The target was a eukaryotic autophagy-related protein. Its binding site ran from an exposed strand edge, flanked by hydrophobic side chains, across a neighboring helix and the surrounding loops.

Target sequence: MIFACLKFADSNIIAKAKSSFKLSSPLEARMGEATRMREKYPDRIPVIMEKAGQSDLPDIDKNKYLVPADLTVGQFKYVVRKRVKPGAEILVFVNNTLIPPNAALMSAIYEKHKDEDGLLYMTYCGDREHFWFFR

The starting design was a 69-residue minibinder: GKWVDLDNWKKILEAFIDYYKEVAEKNPEKLEEVREVVITSRKARKGKMSPEVIELWDEVYKILGIKPQ

In silico complex, binder last:
């Protein structure tokens, strides 16, 4: 019972957890903002980066990022790490499920995984917390 | 809210220099992956860089032991 609950809760909580940003903004507003950002900044990727719901790491101070299309995932992870807790090892996820390769371009991740609203949703957690989420 | 715009590759590369030095010195097991990340990013920026940014990319290559090409 307990093990099944933990396994189910870890996977389903991450997969089912809604973005705090999505909860605070209706779809039409999110689509409009994504469209405006893409039109004004065509070389930028609009990313929502938030803490994974069960992570013990601090909340990031800002959750909305325009990242260069040719920034890699690994480089963006370093930016996130510095803003969350310098020196901490972190993992990032796309849509709460996929761990993107560090060498992938943010534009490639965006094309494949952007939300229906036109934003790319990512979360972070500590590296020891990875074991909890994906065993 | 306001977007954090990562719009300046000079600042981006300057922020990464200490990290790349740390990898080269203390985490050599990560070097191949970090080199791949850096090479991929520089190739994607080809033709879009100022001379000052090119010099910073060259410095990163030197720190990581990547041959200039």
């Amino acid at each position: 019972m307990i093990f099944a609950c933990l396994k189910f809760a870890d996977s389903n909580i991450i997969a089912k957890a809604k973005s705090s940003f999505k909860l605070s903004s209706p779809l039409e507003a999110r689509m409009g903002e994504a469209t405006r950002m893409r039109e004004k900044y065509p070389d930028r990727i609009p990313v929502i980066m938030e803490k994974a719901g069960q992570s013990d790491l601090p909340d990031i101070d800002k959750n909305k990022y325009l990242v260069p299309a040719d920034l890699t995932v690994g480089q963006f992870k370093y930016v996130v790490r510095k803003r969350v807790k310098p020196g901490a090892e972190i993992l990032v996820f796309v849509n709460n499920t996929l761990i993107p390769p560090n060498a992938a371009l943010m534009s490639a991740i965006y094309e494949k995984h952007k939300d229906e609203d036109g934003l790319l949703y990512m979360t972070y957690c500590g590296d020891r917390e990875h074991f909890w989420f994906f065993r | 809210g306001k977007w954090v715009d990562l719009d300046n590759w000079k600042k981006i590369l300057e922020a990464f220099i200490d990290y790349y030095k740390e990898v080269a010195e203390k985490n050599p097991e990560k070097l191949e992956e970090v080199r791949e990340v850096v090479i991929t990013s520089r190739k994607a920026r080809k033709g879009k860089m100022s001379p000052e940014v090119i010099e910073l990319w060259d410095e990163v290559y030197k720190i990581l032991g990547i041959k200039p090409q």

None of these binders was made or tested; all structures and binding effects are computed predictions.

The binder's N-terminal loop lay along the target strand, and the first two of its three helices covered the adjacent surface. Each round applied changes to the best design so far, the incumbent.

Round 1 made Glu33Asp + Val34Leu + Glu55Lys. Binder Glu33, in helix 2, had hydrogen-bonded to target Asn102, while its neighbor Val34 and helix 3's Glu55 had no lasting target contact. The modelled interface improved, and this variant became the incumbent. None of the new side chains held a contact with the target, although binder Leu6 now met target Tyr65 and binder Asp7 leaned against target Arg44. These shifts did not clearly explain the gain.

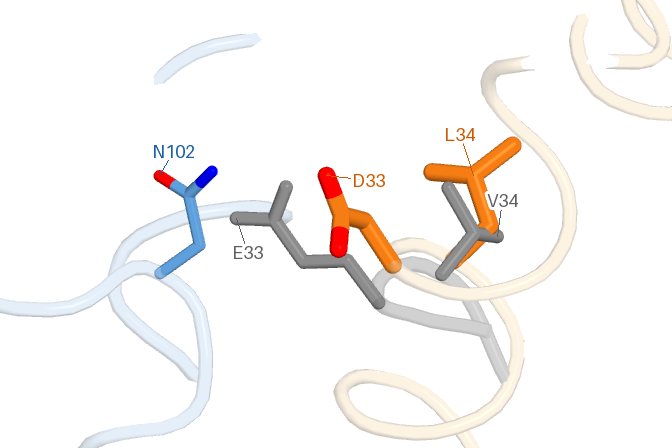
Glu33Asp and Val34Leu near target Asn102, with old side chains in gray, new ones in orange and target residues in blue. These views use one predicted model apiece and draw its polar contacts as dashes; the discussion ignores those that don't recur across predictions.

Round 2 altered the N-terminal loop with Trp3Leu + Val4Tyr + Asp5Gln. Trp3 had nestled among target Met37, Pro46, Lys64, Tyr65, Leu66 and Leu119 and hydrogen-bonded to target Glu33. Val4 had paired with the target strand, and Asp5 had formed a salt bridge with target Arg44. The predicted effect was negative. Tyrosine preserved the pairing, but leucine lost target Glu33, Pro46 and Leu119, and glutamine traded the salt bridge for a hydrogen bond to target Tyr41. An underfilled pocket and the missing charge were plausible costs.

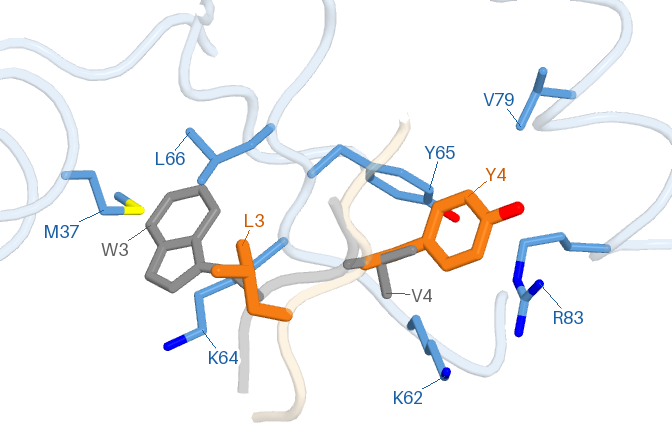
Trp3Leu and Val4Tyr beside target Met37, Lys64, Tyr65, Leu66 and Arg83.

Phe16Leu + Tyr19Phe + Val37Ile followed in round 3. Both helix 1 aromatics had rested against target Tyr78, and helix 2's Val37 against target Thr72, Gln75, Asn102 and Ala103. The variant came out behind in the prediction. Each replacement kept its predecessor's partners, leaving no obvious cause in the contacts.

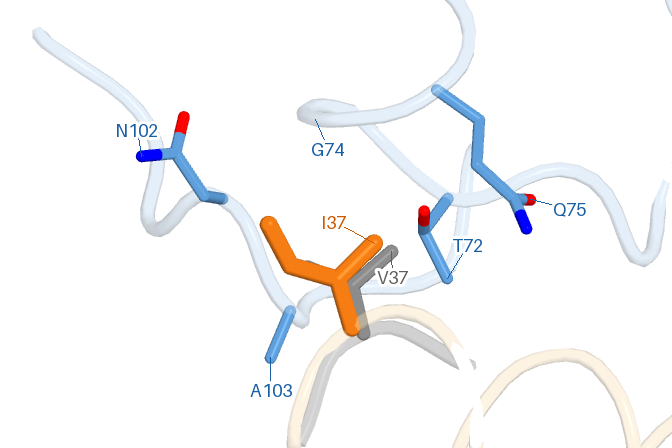
Val37Ile among target Thr72, Gln75, Asn102 and Ala103.

Round 4 tried Val4Ala + Asp5Ser + Thr40Gln. Val4 had touched target Lys62 and Tyr65, Asp5 target Arg44, and helix 2's Thr40 target Thr72 and Leu105. The modelled interface deteriorated sharply. Alanine retained the strand pairing, but serine gave up the salt bridge and glutamine only grazed the target. Either loss could have contributed.

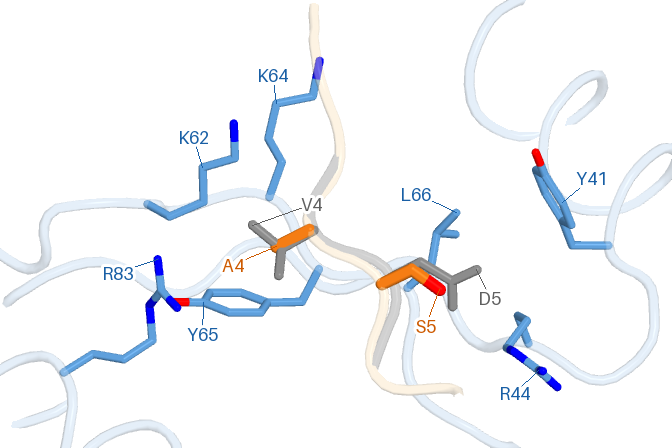
Val4Ala and Asp5Ser near target Arg44, Lys62, Tyr65 and Leu66.

In round 5 came Val4Ala + Trp9Met + Tyr19Asp. Val4 had lain along the strand, helix 1's Trp9 had covered target Pro68, Asp70 and Leu71, and Tyr19 had met target Tyr78 and Arg81. By the model, this design was less likely to bind. Alanine lost target Lys62, and methionine scarcely reached the patch that the broad indole ring had covered. A new salt bridge from binder Asp19 to target Lys82 apparently could not compensate.

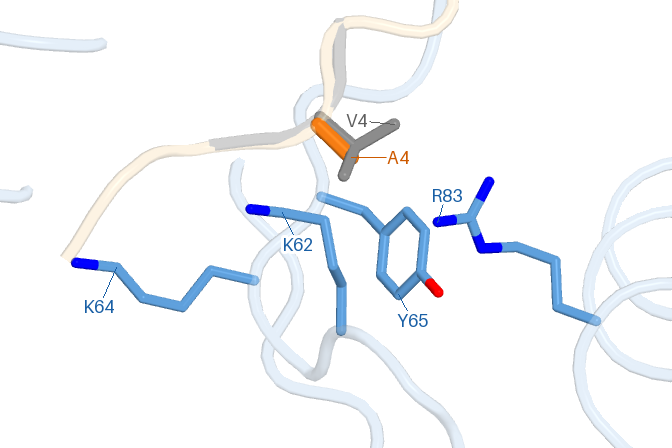
Val4Ala beside target Lys62, Lys64, Tyr65 and Arg83.

Round 6 placed Glu36Lys + Val37Phe + Arg45Lys in helix 2. Glu36 had touched target Ala103, Val37 had sat between target Gln75 and Asn102, and Arg45 had formed a salt bridge with target Asp70. The predicted effect was strongly negative, and the binder could not be placed reliably. A phenyl ring may have been too bulky for valine's space, but there were no dependable contacts to check.

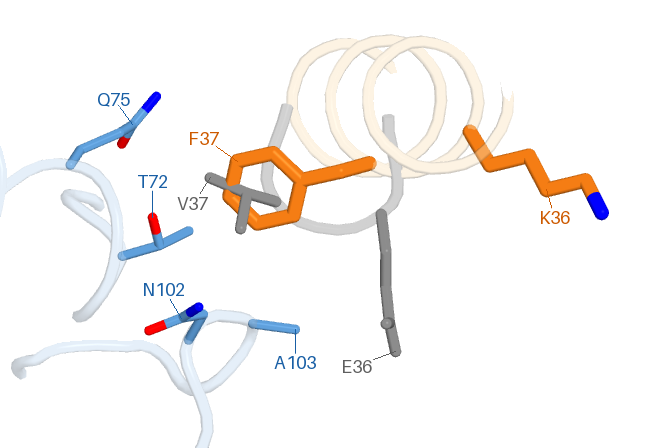
Val37Phe and Glu36Lys with target Thr72, Gln75, Asn102 and Ala103.

Leu6Met + Ile12Thr + Arg45Lys made up round 7. The loop's Leu6 had tucked against target Tyr65, Phe76 and Val79, helix 1's Ile12 against target Leu71, and Arg45 against target Asp70. This variant fell far behind in the prediction. Methionine stayed in the hydrophobic patch, threonine lost target Leu71, and lysine kept the salt bridge without arginine's packing. A looser fit was the likely problem.

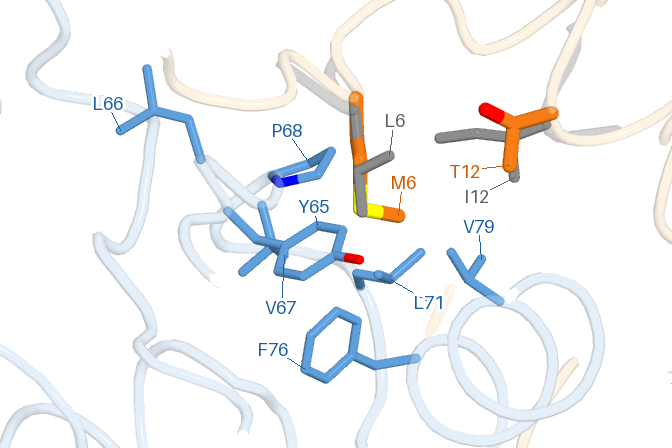
Leu6Met and Ile12Thr near target Tyr65, Leu71, Phe76 and Val79.

Round 8 combined Gly1Val + Asp5Glu + Ser41Tyr. Gly1 had made a backbone hydrogen bond to target Lys64, Asp5 had paired with target Arg44, and helix 2's Ser41 had hydrogen-bonded to target Gln75 and the backbone of target Asp70. Binding became much less likely, by the model, and no trustworthy arrangement emerged. Tyrosine may have crowded a close polar contact suited to serine.

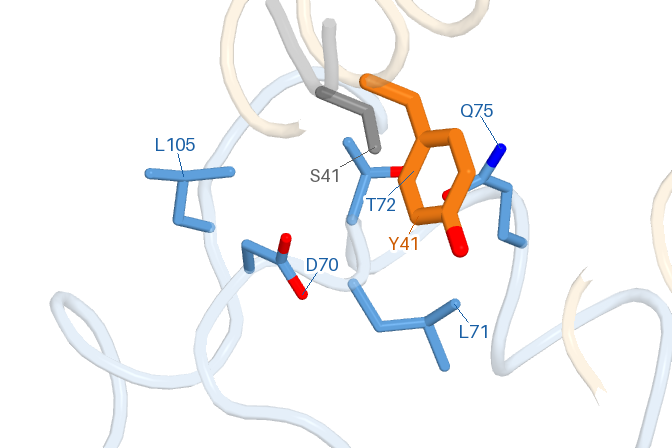
Ser41Tyr among target Asp70, Leu71, Thr72, Gln75 and Leu105.

Round 9 changed helix 1 through Trp9Leu + Ala15Phe + Tyr19Glu. Trp9 had covered the patch around target Pro68, Ala15 had brushed target Tyr78, and Tyr19 had rested on target Tyr78 and Arg81. The modelled interface deteriorated. Phenylalanine reached target Tyr78, Val79 and Lys82, and glutamate formed a salt bridge with target Arg81, but leucine had no stable partner. As in round 5, losing the tryptophan or tyrosine ring probably outweighed the additions.

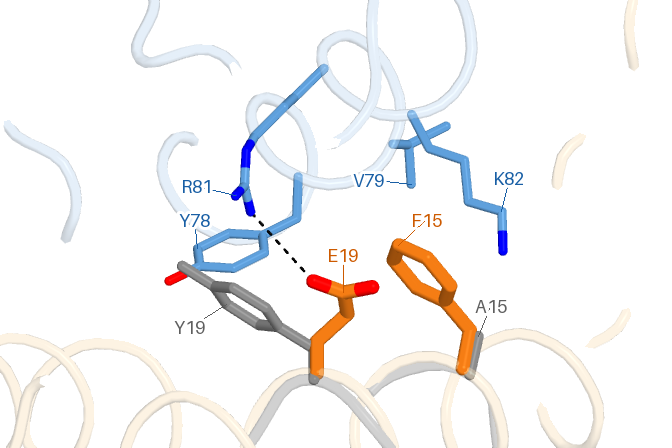
Tyr19Glu and Ala15Phe facing target Tyr78, Val79, Arg81 and Lys82.

For round 10, the changes were Leu6Met + Asp7Ser + Ala44Pro. Leu6 had occupied its hydrophobic patch, neighboring Asp7 had formed a salt bridge with target Arg44, and Ala44 had touched target Asp70 and Leu105. The design came out far behind in the prediction, with its position on the target uncertain. Proline lacks a backbone amide hydrogen and may have disturbed helix 2.

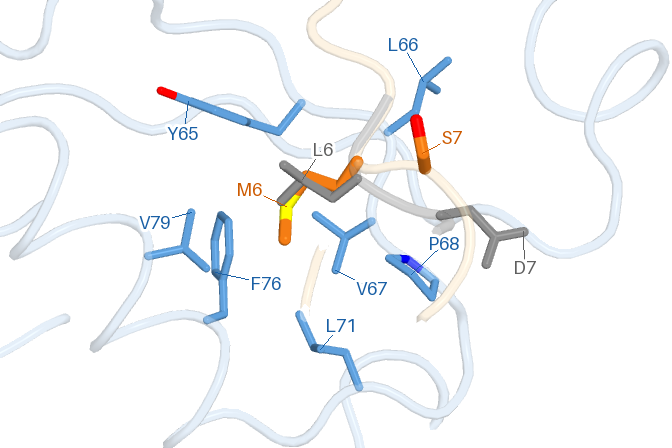
Leu6Met and Asp7Ser with target Tyr65, Pro68, Phe76 and Val79.

Round 11 introduced Trp3His + Val4Trp + Arg45Tyr. Trp3 had filled the pocket by target Met37, Val4 had followed the strand, and Arg45 had paired with target Asp70. The predicted effect was heavily negative, and the model settled on no reliable complex. A smaller pocket ring, extra bulk on the strand and a lost charge were all possible causes.

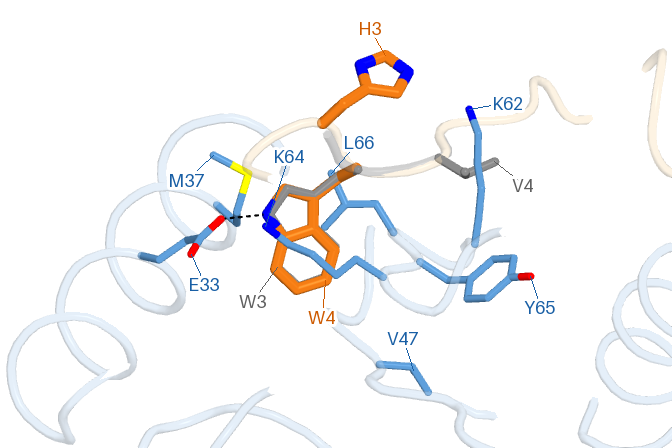
Val4Trp and Trp3His near target Glu33, Met37, Lys62 and Tyr65.

Lys2Arg + Tyr19Phe + Glu36Gln came in round 12. The loop's Lys2 had skimmed target Lys64, Tyr19 had met target Tyr78 and Arg81, and Glu36 had touched target Ala103. The model rated this variant less likely to bind. Arginine and phenylalanine kept the old partners, while glutamine drew back. Elsewhere, binder Trp9 lost a hydrogen bond to target Asp70 and binder Ile12 left target Leu71, so small losses may have added up.

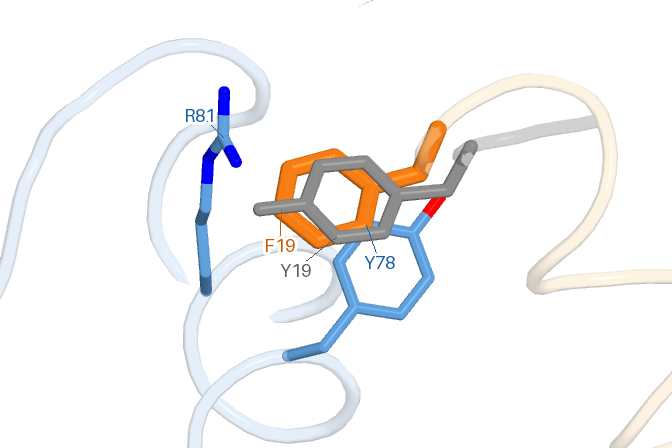
Tyr19Phe beside target Tyr78 and Arg81.

Round 13 added aromatics with Ala15Trp + Glu36Tyr + Ser41Tyr. Ala15 had been near target Tyr78, Glu36 against target Ala103, and Ser41 hydrogen-bonded to target Asp70 and Gln75. The modelled interface deteriorated severely, leaving no credible placement. Crowding was a reasonable guess, since every replacement was larger.

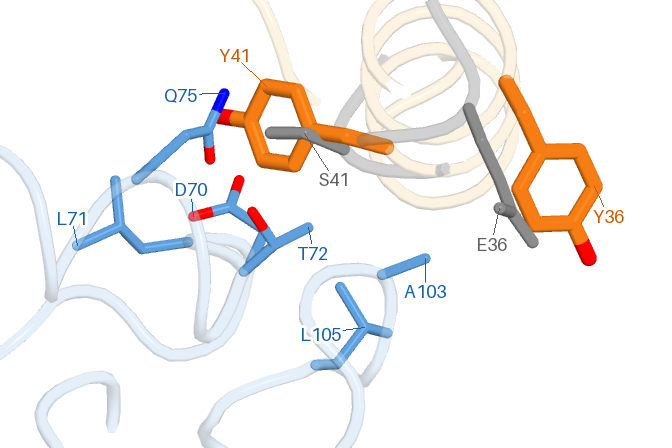
Ser41Tyr and Glu36Tyr, with the variant laid onto the earlier design's pose, near target Asp70, Gln75, Ala103 and Leu105.

Round 14 brought Val4Ile + Trp57Tyr + Tyr61Phe. Val4 had touched target Lys62 and Tyr65, whereas the helix 3 aromatics had no persistent target contact. The variant came out far ahead in the prediction and became the incumbent, keeping round 1's changes. Isoleucine retained valine's partners and backbone bonds, Tyr57 grazed target Gln75, and Phe61 stayed off the target. Binder Leu6 gained target Val67, and binder Ile12 gained target Gln75. A fuller fit along the strand or a resettled helical bundle could have been responsible, but no change was isolated.

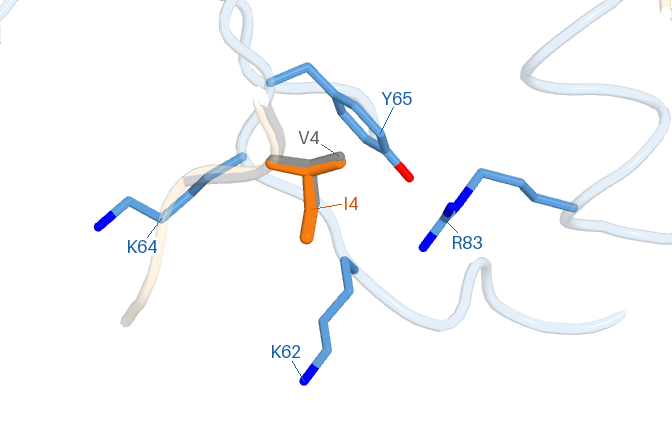
Val4Ile beside target Lys62, Lys64, Tyr65 and Arg83.

Round 15 applied Phe16Val + Val23Ile + Glu36Lys. Phe16 had leaned on target Tyr78 and Glu36 on target Ala103, while helix 1's Val23 had no regular target partner. The predicted effect was strongly negative. Valine still reached target Tyr78, but lysine hardly met target Ala103, and binder Asp18 lost a salt bridge to target Lys82. Binder Ile12 and Ala15 also shed contacts, suggesting that helix 1 had shifted.

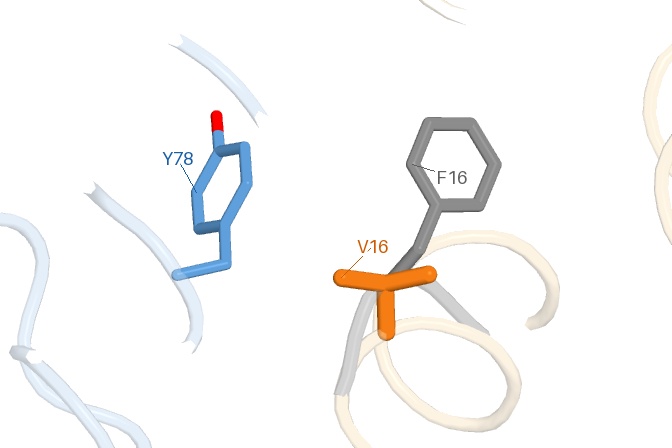
Phe16Val next to target Tyr78.

Asp18Gln + Glu22Trp + Ser41Tyr followed in round 16. The helix 1 acids had formed salt bridges with target Lys82 and Arg81, respectively, and Ser41 had hydrogen-bonded to target Gln75. By the model, the result was far less likely to bind. Like every variant carrying Ser41Tyr, it had no dependable docked position, although removing complementary charges may also have hurt.

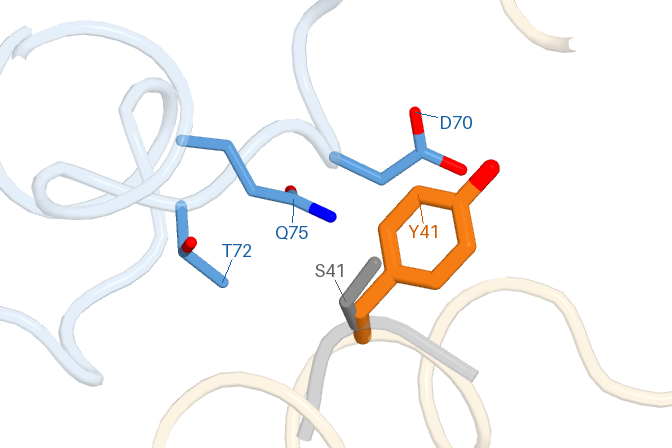
Ser41Tyr with target Asp70, Thr72 and Gln75.

Round 17 tried Asp7Glu + Glu36Val + Val37Leu. In this incumbent, Asp7 had only brushed target Arg44, while Glu36 and Val37 had touched target Ala103 and Asn102. The variant landed far behind in the prediction, and its binding geometry was unresolved. Together with rounds 3 and 6, this hinted at limited room around binder position 37.

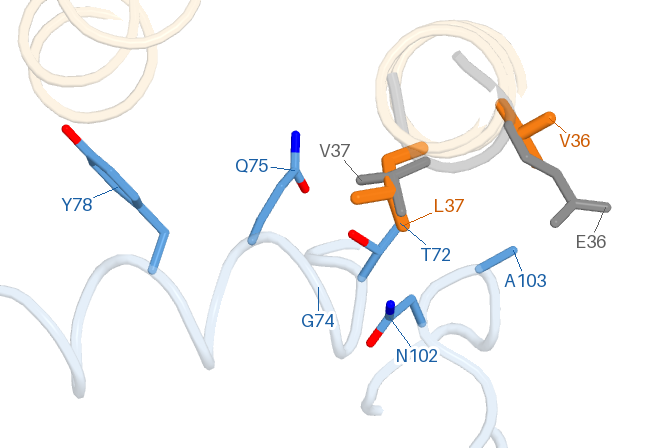
Val37Leu and Glu36Val near target Thr72, Gln75, Asn102 and Ala103.

In round 18 came Gly1Tyr + Trp3His + Ala15Tyr. Gly1 had hydrogen-bonded to target Lys64, Trp3 had filled its pocket, and Ala15 had touched target Val79. The modelled interface deteriorated greatly. Binder Tyr1 took over much of the pocket, His3 moved to target Tyr41 and Leu66, and Tyr15 met target Tyr78. Binder Lys2 now paired with the target strand, so the loop had slipped by two residues, perhaps because the pocket preferred the larger ring.

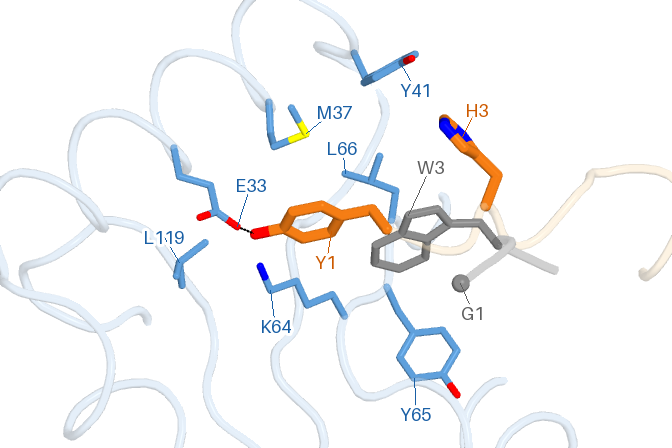
Trp3His and Gly1Tyr, with the old binder laid onto the new pose, among target Glu33, Met37, Tyr41 and Leu66.

Round 19 made Trp3Val + Trp9Val + Asp18Glu. Trp3 had occupied the pocket, Trp9 had covered target Pro68, Asp70 and Leu71, and Asp18 had paired with target Lys82. The predicted effect was steeply negative. Binder Val3 reached only target Lys64, Tyr65 and Leu66, while the other replacements held no lasting contact. Valine was probably too small to stand in for either tryptophan.

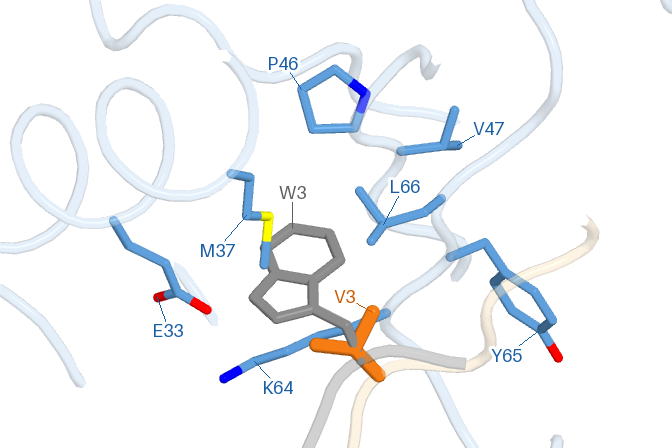
Trp3Val among target Glu33, Met37, Pro46, Lys64 and Leu66.

The best design overall was round 14's, carrying Val4Ile + Glu33Asp + Val34Leu + Glu55Lys + Trp57Tyr + Tyr61Phe. It finished far ahead of the start in the prediction, with a confidently modelled interface.

Final sequence: GKWIDLDNWKKILEAFIDYYKEVAEKNPEKLEDLREVVITSRKARKGKMSPEVIKLYDEVFKILGIKPQ

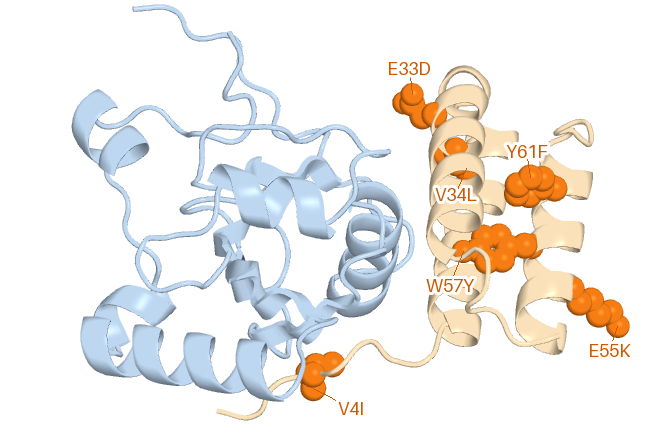
The final complex, with the target in pale blue, the binder in pale orange and side chains that differ from the start as orange spheres.

Because changes always came in groups, the preferences at single positions remained inferences. The predictions favored a binder loop paired with the backbone of target Lys64 and Leu66. Within it, they favored tryptophan at position 3 for the pocket by target Met37, isoleucine at 4 against target Tyr65, aspartate at 5 for target Arg44, and leucine at 6 against target Phe76 and Val79.

On the binder's helices, they favored broad or hydrophobic side chains: Trp9 and Ile12 over target Leu71, and Phe16 and Tyr19 around target Tyr78. Complementary charges framed these, with binder Asp18 and Glu22 facing target Lys82 and Arg81, and binder Arg45 facing target Asp70. Where helix 2 approached the target, the preferred designs kept Glu36 and the compact Val37, Thr40, Ser41 and Ala44. The predictions argued against shrinking either interface tryptophan, removing those salt bridges, enlarging binder positions 37 or 41, putting proline in helix 2, or adding a competing aromatic at the N-terminus.